Minibinder variants against Helicobacter ribosome maturation factor RimP

Target, RimP: MLDKALEDELSALAIANGAKLYDASFVKEDGNLILRISFYKEGGVSLDFCTFMSNLISPLLDVKLADMENYYLEVSSPGIERILSTPNHFGLSKGERLSVKLLDKSIVEGILLSSDDKGFVIETKEGEKSFSYALCKKVKTAFDW

Starting binder: RIFFRENFRMIVRPQPGGFAAVRVIGPHKGILPDIITIVIPNDERLEATLEEVLRKADIIMSQ

The predicted pose of the binder on its target:
């Protein structure tokens, strides 16, 4: 897990460049340690943006993670059909269409209106509906092109 | 699919919902980041989009 201060700095850099930090975590793939940093940007994340952000954040990471073993830096977009599992994920998905699977296996769809540390509100065709995170089995974006 | 270039490679993986993930892997400590992963539509424009990503990566690597 990343240090909170480092996450805040990454978030500030993202905001300064028209994006938002979606997630930052260490993962292991094929025996390699990878720091995966994903950014949300309205209109999508391009190769050029990822390259720019990588070069911008790399010196910060070199200083902040100087004691870390060798790792690979991955800069990415969030998945198009993505699972929302933290309050930050909900905060970054305002206005997107969600598919909410409840503990009873029922599914409710709607546009994410608001969220906080306890739950969220979506607008459905039957009106606004509020959910606590604890009542949801799985929430994902319902991408519609 | 894997596309090989002198200084990077590109891997394309299908994703749910009509998308593809494109991963560009550069040389460690190069001008490109170690790994870039982006998500693009997996439709009739896919080949044109992949060509554009390759072209942009080639330009970046030539710097």
């Amino acid at each position: 897990m990343l240090d909170k201060a480092l996450e805040d700095e990454l978030s500030a850099l993202a905001i300064a460049n028209g994006a938002k930090l979606y997630d930052a975590s260490f993962v292991k793939e094929d025996g390699n340690l990878i720091l995966r940093i994903s950014f949300y940007k309205e209109g999508g994340v391009s190769l050029d943006f990822c390259t720019f952000m990588s070069n911008l954040i790399s010196p910060l990471l070199d200083v902040k993670l100087a004691d870390m073993e060798n790792y690979y830096l991955e800069v990415s977009s969030p998945g198009i059909e993505r699972i929302l599992s933290t309050p930050n994920h909900f905060g970054l998905s305002k206005g997107e269409r969600l598919s909410v699977k409840l503990l009873d296996k029922s599914i409710v769809e709607g546009i994410l209106l608001s969220s906080d540390d306890k739950g969220f509100v979506i607008e459905t065709k039957e009106g606004e509906k509020s959910f606590s995170y604890a009542l949801c089995k799985k929430v994902k974006t319902a991408f519609d092109w | 699919r894997i596309f090989f270039r002198e200084n990077f490679r590109m891997i394309v993986r299908p994703q749910p919902g009509g998308f593809a993930a494109v991963r560009v892997i550069g040389p460690h400590k190069g001008i490109l980041p170690d790994i870039i992963t982006i998500v693009i539509p997996n439709d009739e424009r896919l080949e044109a989009t992949l060509e554009e990503v390759l072209r942009k990566a080639d330009i970046i690597m030539s710097q």

All structures and binding outcomes described here come from computation, not from experiment.

1. Binder V39 packs against target I80 and hydrogen-bonds through its backbone to target S77, while binder I60 rests on target L47 and T51. What does V39T/I60L do? Result: Predicted affinity increases, making this variant the incumbent, the design on which further mutations are made. T39 keeps the packing and offers S77 a side-chain hydrogen bond. L60 makes little contact, so the new hydroxyl is the likelier benefit.

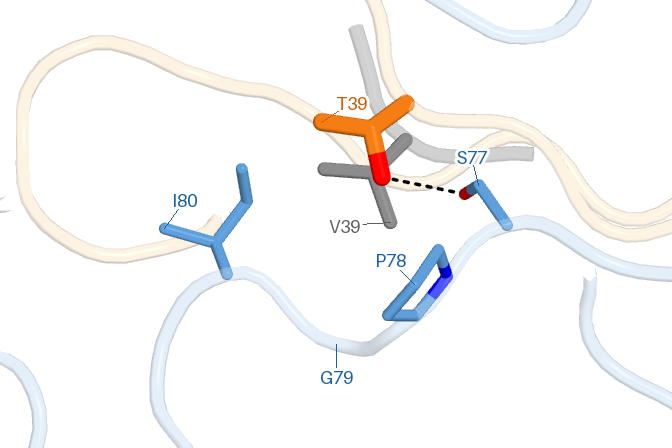
V39T beside target S77, P78, G79 and I80, with the old side chain gray, the new one orange and target residues blue. In every panel, a dashed line is a polar contact in that particular model; some don't hold up in repeat predictions, and the text doesn't count them.

2. Binder F19 contacts target I80, D34 meets target Y72 and hydrogen-bonds to the L73 backbone, and V53 grazes target L47. How does F19L/D34L/V53I fare? Result: Predicted affinity is lower, and the incumbent stays. L34 trades the hydrogen bonds for packing against target S54 and L73, while L19 and I53 keep similar contacts. Either that trade or the missing aromatic ring could be responsible.

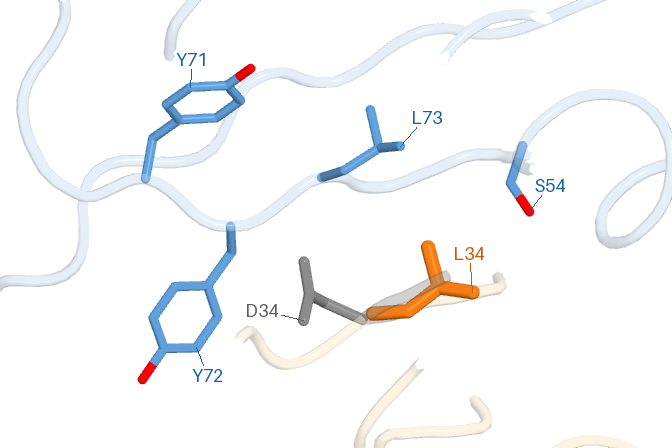
D34L with target S54, Y71, Y72 and L73.

3. Binder H28 lies against target Y72, and V53 only brushes target L47. What follows from H28R/V53Y? Result: Predicted affinity is about unchanged, so neither mutation is kept. R28 still meets Y72, and Y53 packs against L47 and hydrogen-bonds to target T51. Hydrogen bonds lost at binder D34 and T39 may offset these gains.

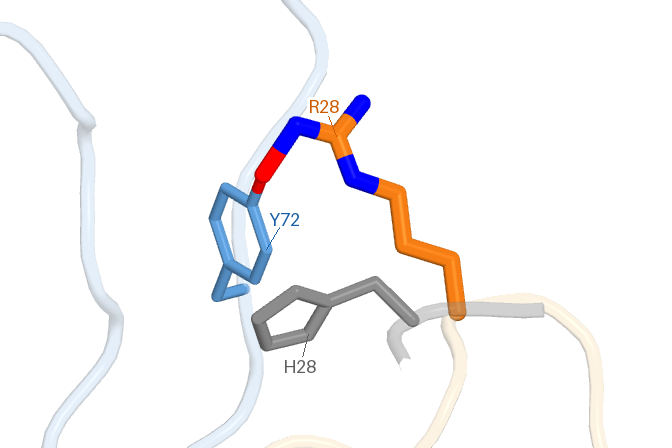
H28R with target Y72.

4. Binder strand residue I36 sits against target helix residues L47 and C50, while L60 skims target L47 and T51. What happens with I36Y/L60A? Result: Predicted affinity decreases sharply, and the binder cannot be placed reliably. Tyrosine may be too bulky against this helix, although its effect is not separated from that of L60A.

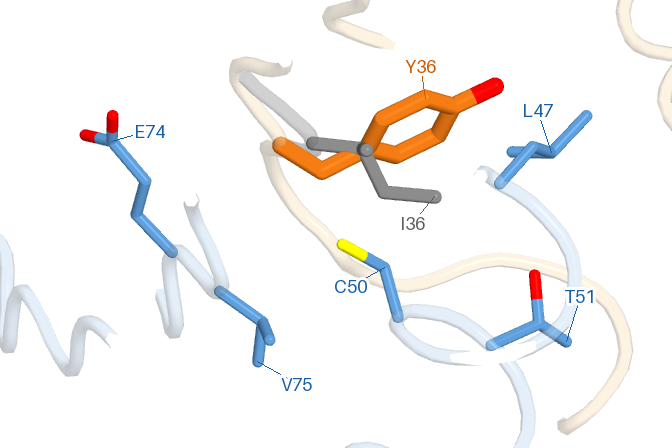
I36Y with target L47, C50, T51, E74 and V75.

5. Binder V24 and V53 scarcely reach target L47, and D34 contacts target Y72 and the L73 backbone. How does V24I/D34L/V53Y compare? Result: Predicted affinity is higher, and all three mutations enter the incumbent. I24 and Y53 both pack against L47, and L34 against target S54 and L73. Fuller burial of these leucines probably helps. D34L and V53Y bring no gain in their earlier combinations, which suggests a role for V24I or a joint effect.

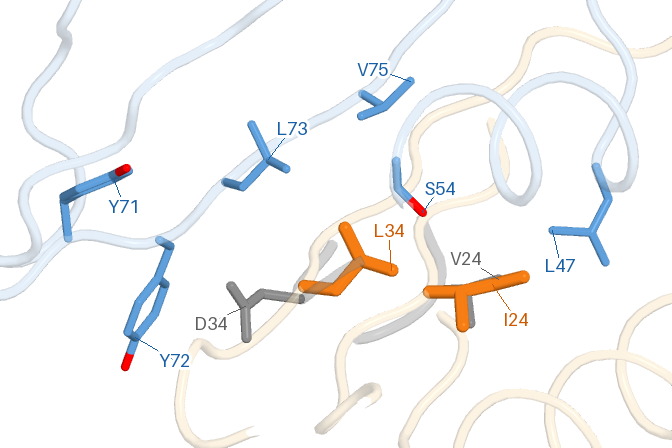
D34L and V24I with target L47, S54, Y71, Y72, L73 and V75.

6. Binder Q15 grazes target I80 and E81, G17 grazes target F143, and K56 contacts target L47 and forms a salt bridge with D48. What does Q15L/G17Y/K56R bring? Result: Predicted affinity is much lower. L15 packs against I80, Y17 engages target E81, F143 and W145, and R56 keeps the bridge. Binder P16 and Y53 lose packing, but the contacts do not clearly explain so large a drop.

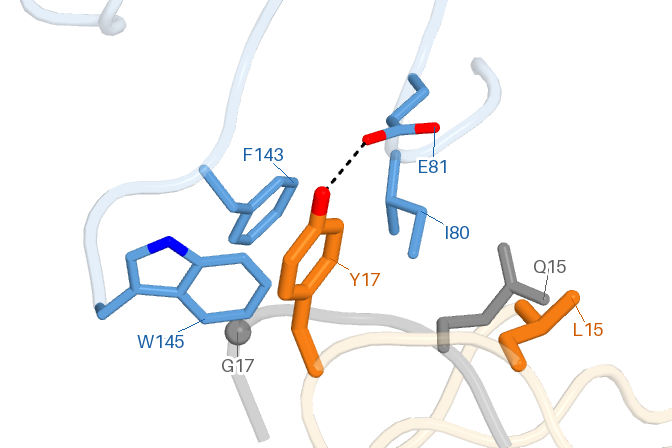
G17Y and Q15L with target I80, E81, F143 and W145.

7. Binder F19 covers target I80, while I36 and I38 share target L47 and C50. What is the effect of F19Y/I36L/I38Y? Result: Predicted affinity decreases steeply, with no dependable model of the complex. The two branched isoleucines may suit both the strand and the hydrophobic patch better than their replacements, though F19Y could also contribute.

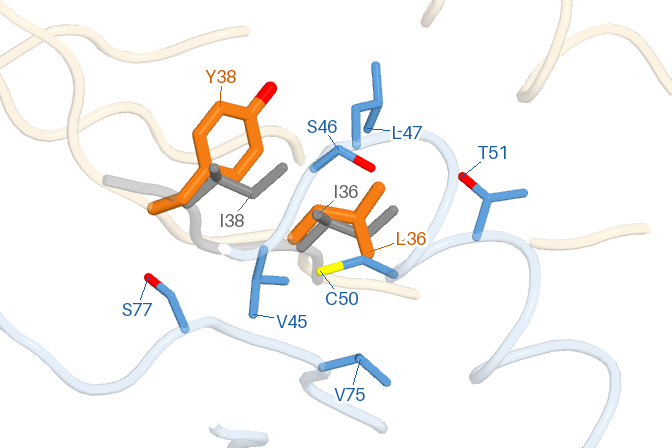
I38Y and I36L with target V45, S46, L47, C50, T51, V75 and S77.

8. Binder R23 forms salt bridges with target E29 and E74, near target R36. Binder I35 contacts target I34, Y72 and E74 and pairs with the backbone of L73 and V75. How does R23V/I35F perform? Result: Predicted affinity is far lower, and the binder's placement is uncertain. Valine cannot form salt bridges, and phenylalanine may crowd the paired strands.

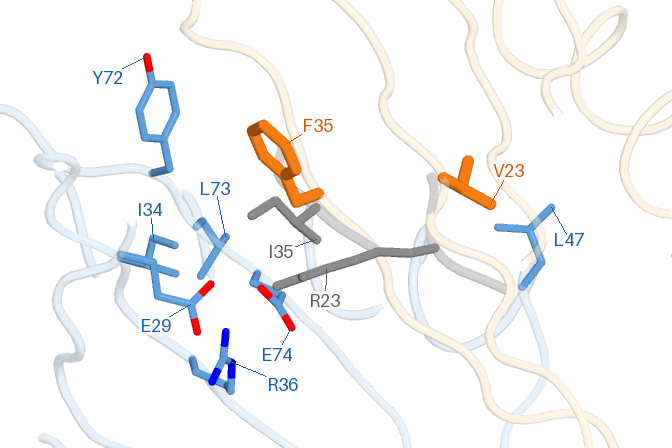
I35F and R23V with target E29, I34, R36, Y72, L73 and E74.

9. Binder P16 nestles against target E81, F143 and W145, P33 meets target Y72 and the L73 backbone, and A57 brushes target L47. What comes of P16V/P33A/A57R? Result: Predicted affinity decreases. A33 preserves its predecessor's contacts, but neither V16 nor R57 steadily touches the target. Losing the fit of P16 against the aromatic rings is a plausible cause.

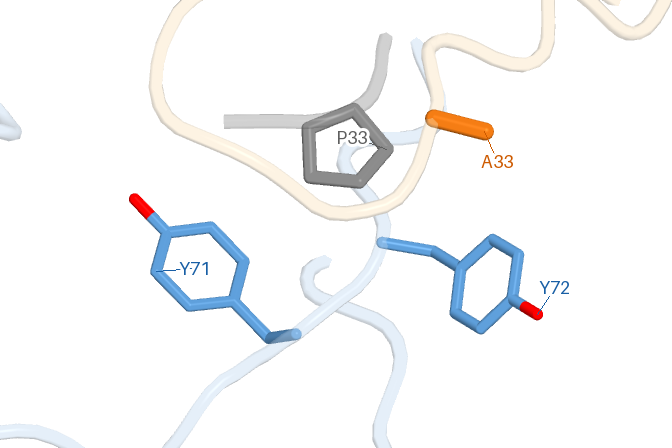
P33A with target Y71 and Y72.

10. Binder Q15 lies at the edge of target I80 and E81, and I24 packs against target L47. What does Q15N/I24V change? Result: Predicted affinity is much lower. Both shorter side chains draw back from the target, and binder P16 loses its contact with E81. Thinner coverage of L47 would agree with trial 5, though neither mutation is tested alone.

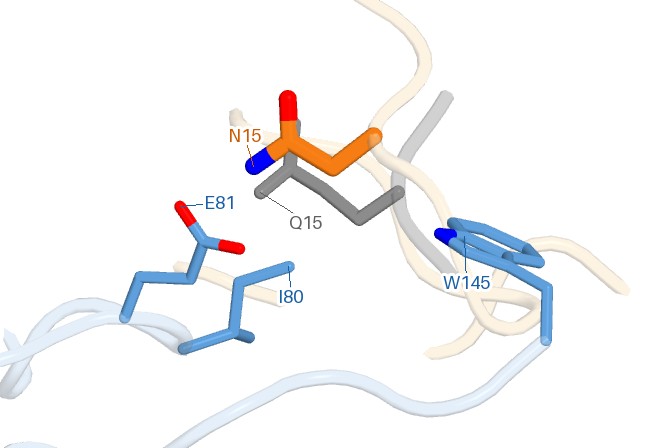
Q15N with target I80, E81 and W145.

11. Binder K29 grazes target N55, I36 contacts target L47 and C50, and K56 meets L47 and pairs with target D48. How does K29E/I36M/K56I fare? Result: There is a large decrease in predicted affinity, and no reliable pose emerges. Isoleucine cannot keep the D48 salt bridge, and flexible methionine may fit poorly. The charge reversal at binder position 29 could matter too.

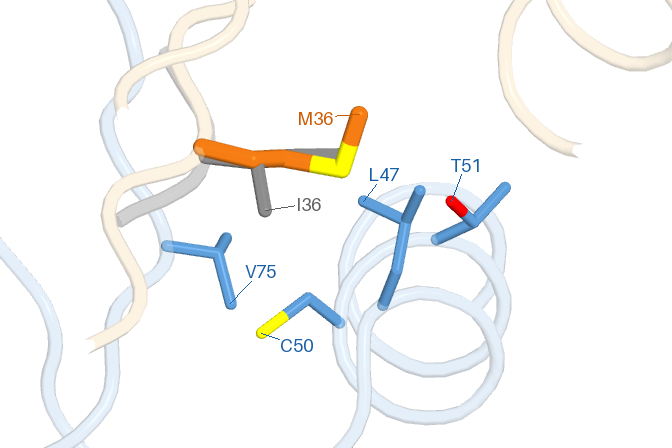
I36M with target L47, C50, T51 and V75.

12. Binder Q15 skims target I80 and E81, binder E47 has no steady partner, and Y53 rests on target L47. What happens with Q15M/E47P/Y53L? Result: Predicted affinity is far lower, even though M15 packs against I80 and L53 against L47. Proline may distort the binder's helix, perhaps explaining why binder I38 loses target C50 and T39 loses its backbone bond to target S77.

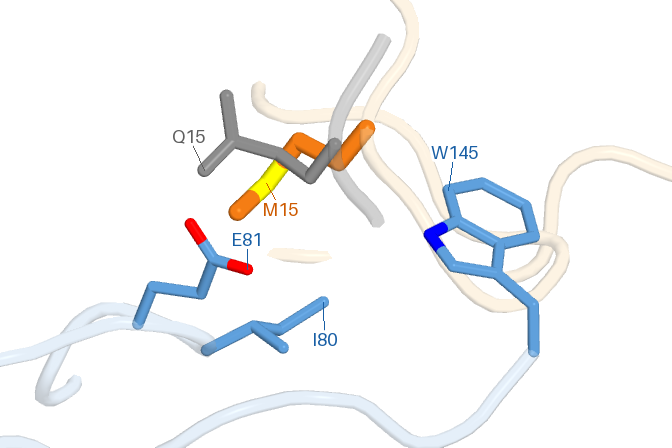
Q15M with target I80, E81 and W145.

13. Binder loop residue L32 lightly touches target D62 and Y71, while Y53 covers target L47. What follows from L32Y/Y53Q? Result: Predicted affinity decreases greatly, and the modelled complex is too uncertain to show contacts. Polar glutamine is probably a poorer partner for L47, and the loop may not accommodate tyrosine.

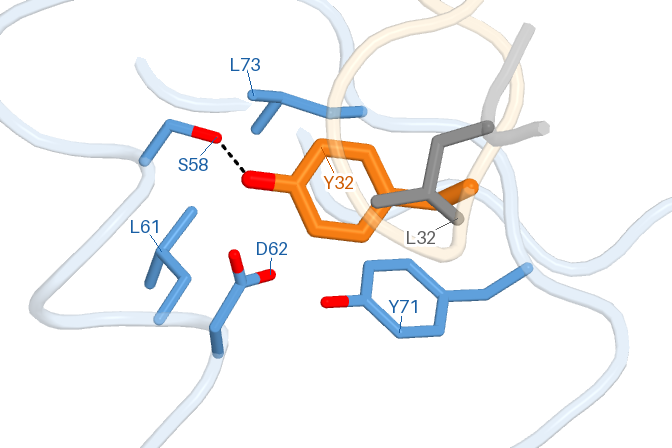
L32Y with target S58, L61, D62, Y71 and L73.

14. Binder K29 hardly reaches target N55, whereas I36 presses against target L47 and C50. How does K29E/I36A compare? Result: Predicted affinity is much lower, without a trustworthy pose. Alanine would probably leave a gap in the hydrophobic contact. K29E also appears in trial 11, however, so it cannot be ruled out.

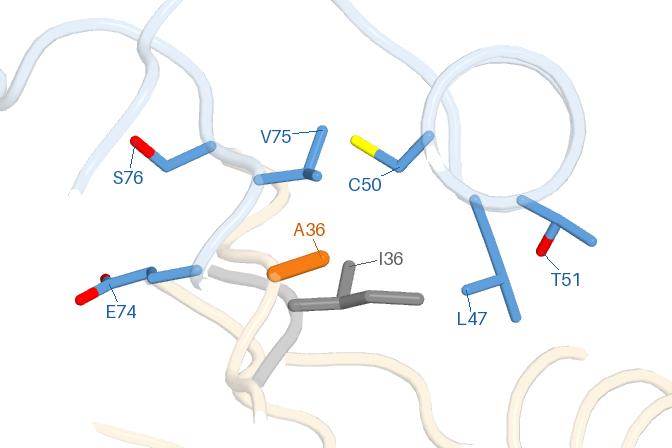
I36A overlaid on the incumbent's pose, with target L47, C50, T51, E74, V75 and S76.

15. Binder R23 bridges target E29 and E74, while T39 hydrogen-bonds to target S77 and touches I80. What does R23H/T39A do? Result: Predicted affinity decreases sharply. H23 has no steady contact, and A39 retains only the I80 packing. Histidine is shorter than arginine and mostly neutral, and alanine lacks a hydroxyl, so the lost polar interactions are the likely cause.

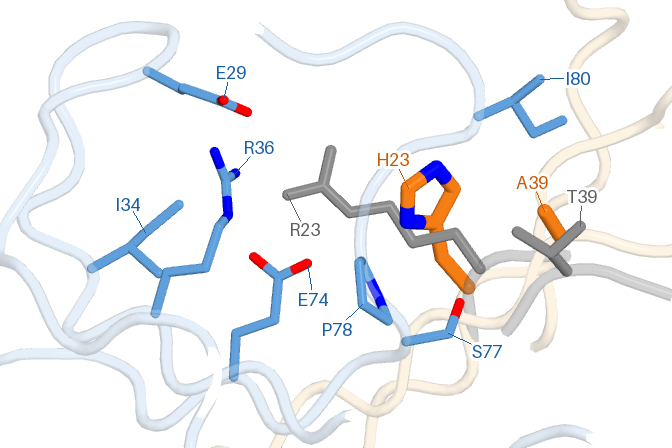
T39A and R23H with target E29, I34, R36, E74, S77, P78 and I80.

16. In the binder's loop, H28 hydrogen-bonds to target N55 and I31 has no steady partner. What is the effect of H28R/I31K? Result: Predicted affinity increases, and this variant becomes the incumbent. K31 forms a salt bridge with target D62, while R28 bonds to the target Y71 backbone and packs against L73. Binder L32 gains contacts with target N70 and Y72. The new charge pair plausibly anchors the loop, though both mutations may contribute.

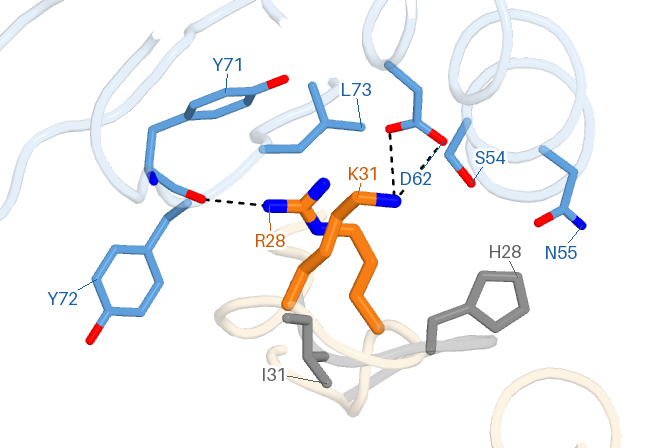
H28R and I31K with target S54, N55, D62, Y71, Y72 and L73.

17. Binder P16 lies against target E81, F143 and W145, and I35 pairs with the target strand while touching Y72 and E74. How does P16D/I35L perform? Result: Predicted affinity is lower. L35 keeps those contacts and adds target I34, whereas D16 gives up proline's packing and puts a negative charge near E81. That makes P16D the likelier cause.

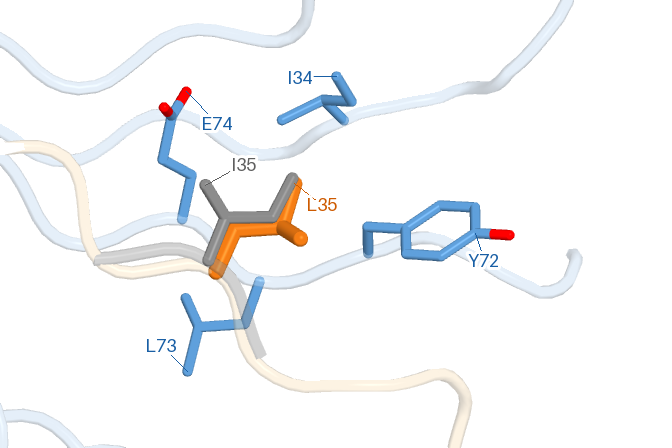
I35L with target I34, Y72, L73 and E74.

18. Binder Q15 brushes target I80 and E81, and I36 contacts target L47, C50 and T51. What comes of Q15T/I36V? Result: Predicted affinity decreases. V36 no longer reaches T51, T15 has no steady contact, and neighbouring P16 loses target E81 and F143. Reduced packing at either site could account for the change.

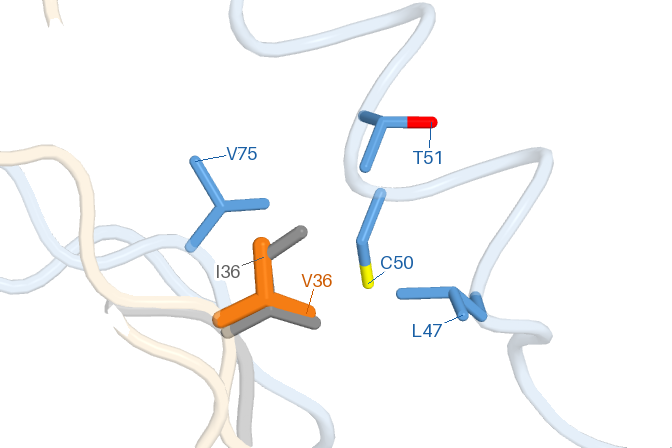
I36V with target L47, C50, T51 and V75.

19. Binder L34 packs against target S54 and L73, while I35 touches target Y72 and E74 and pairs with L73 and V75. What does L34T/I35R bring? Result: Predicted affinity is far lower. T34 bonds to the L73 backbone, and R35 gains salt bridges with target E29 and E74. However, R35 sits near positively charged target R36 and loses its pairing with L73, while binder R28 and K31 lose their anchors. These costs probably outweigh the gains.

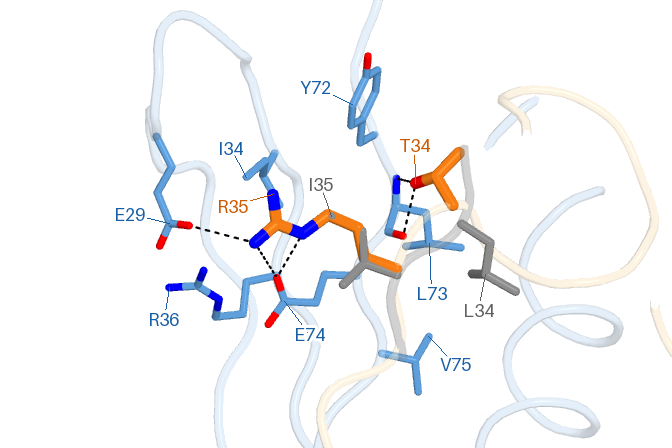
I35R and L34T with target E29, I34, R36, Y72, L73, E74 and V75.

The best design is the incumbent from trial 16, carrying V24I/H28R/I31K/D34L/V39T/V53Y/I60L. Its predicted affinity is far higher than that of the starting binder, and its interface is modelled with confidence.

Final binder: RIFFRENFRMIVRPQPGGFAAVRIIGPRKGKLPLIITITIPNDERLEATLEEYLRKADILMSQ

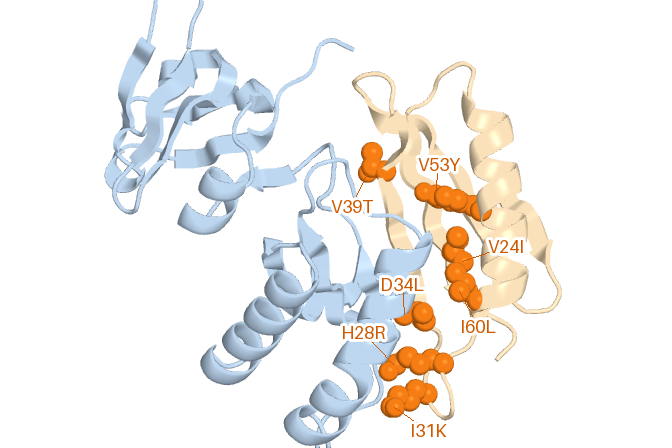
The final complex, with the target pale blue, the binder pale orange and side chains that differ from the start as orange spheres.

The predictions favor a binder strand whose I35 and T37 pair with the backbone of target L73, V75 and S77. They favor hydrophobic cover around target L47 from binder I24, I36, I38 and Y53, with binder L34 on target L73, F19 on target I80, and P16 against target F143 and W145. The preferred polar partners are a hydroxyl at binder position 39 for target S77, R28 for the target Y71 backbone, and positive side chains for the target's acids: R23 for E29 and E74, K31 for D62, and K56 for D48.

Because the mutations come in groups, individual roles remain inferences. Still, the predictions argue against replacing binder Q15, P16, R23 or I36, introducing proline into the helix, or placing like charges beside target E81 or R36.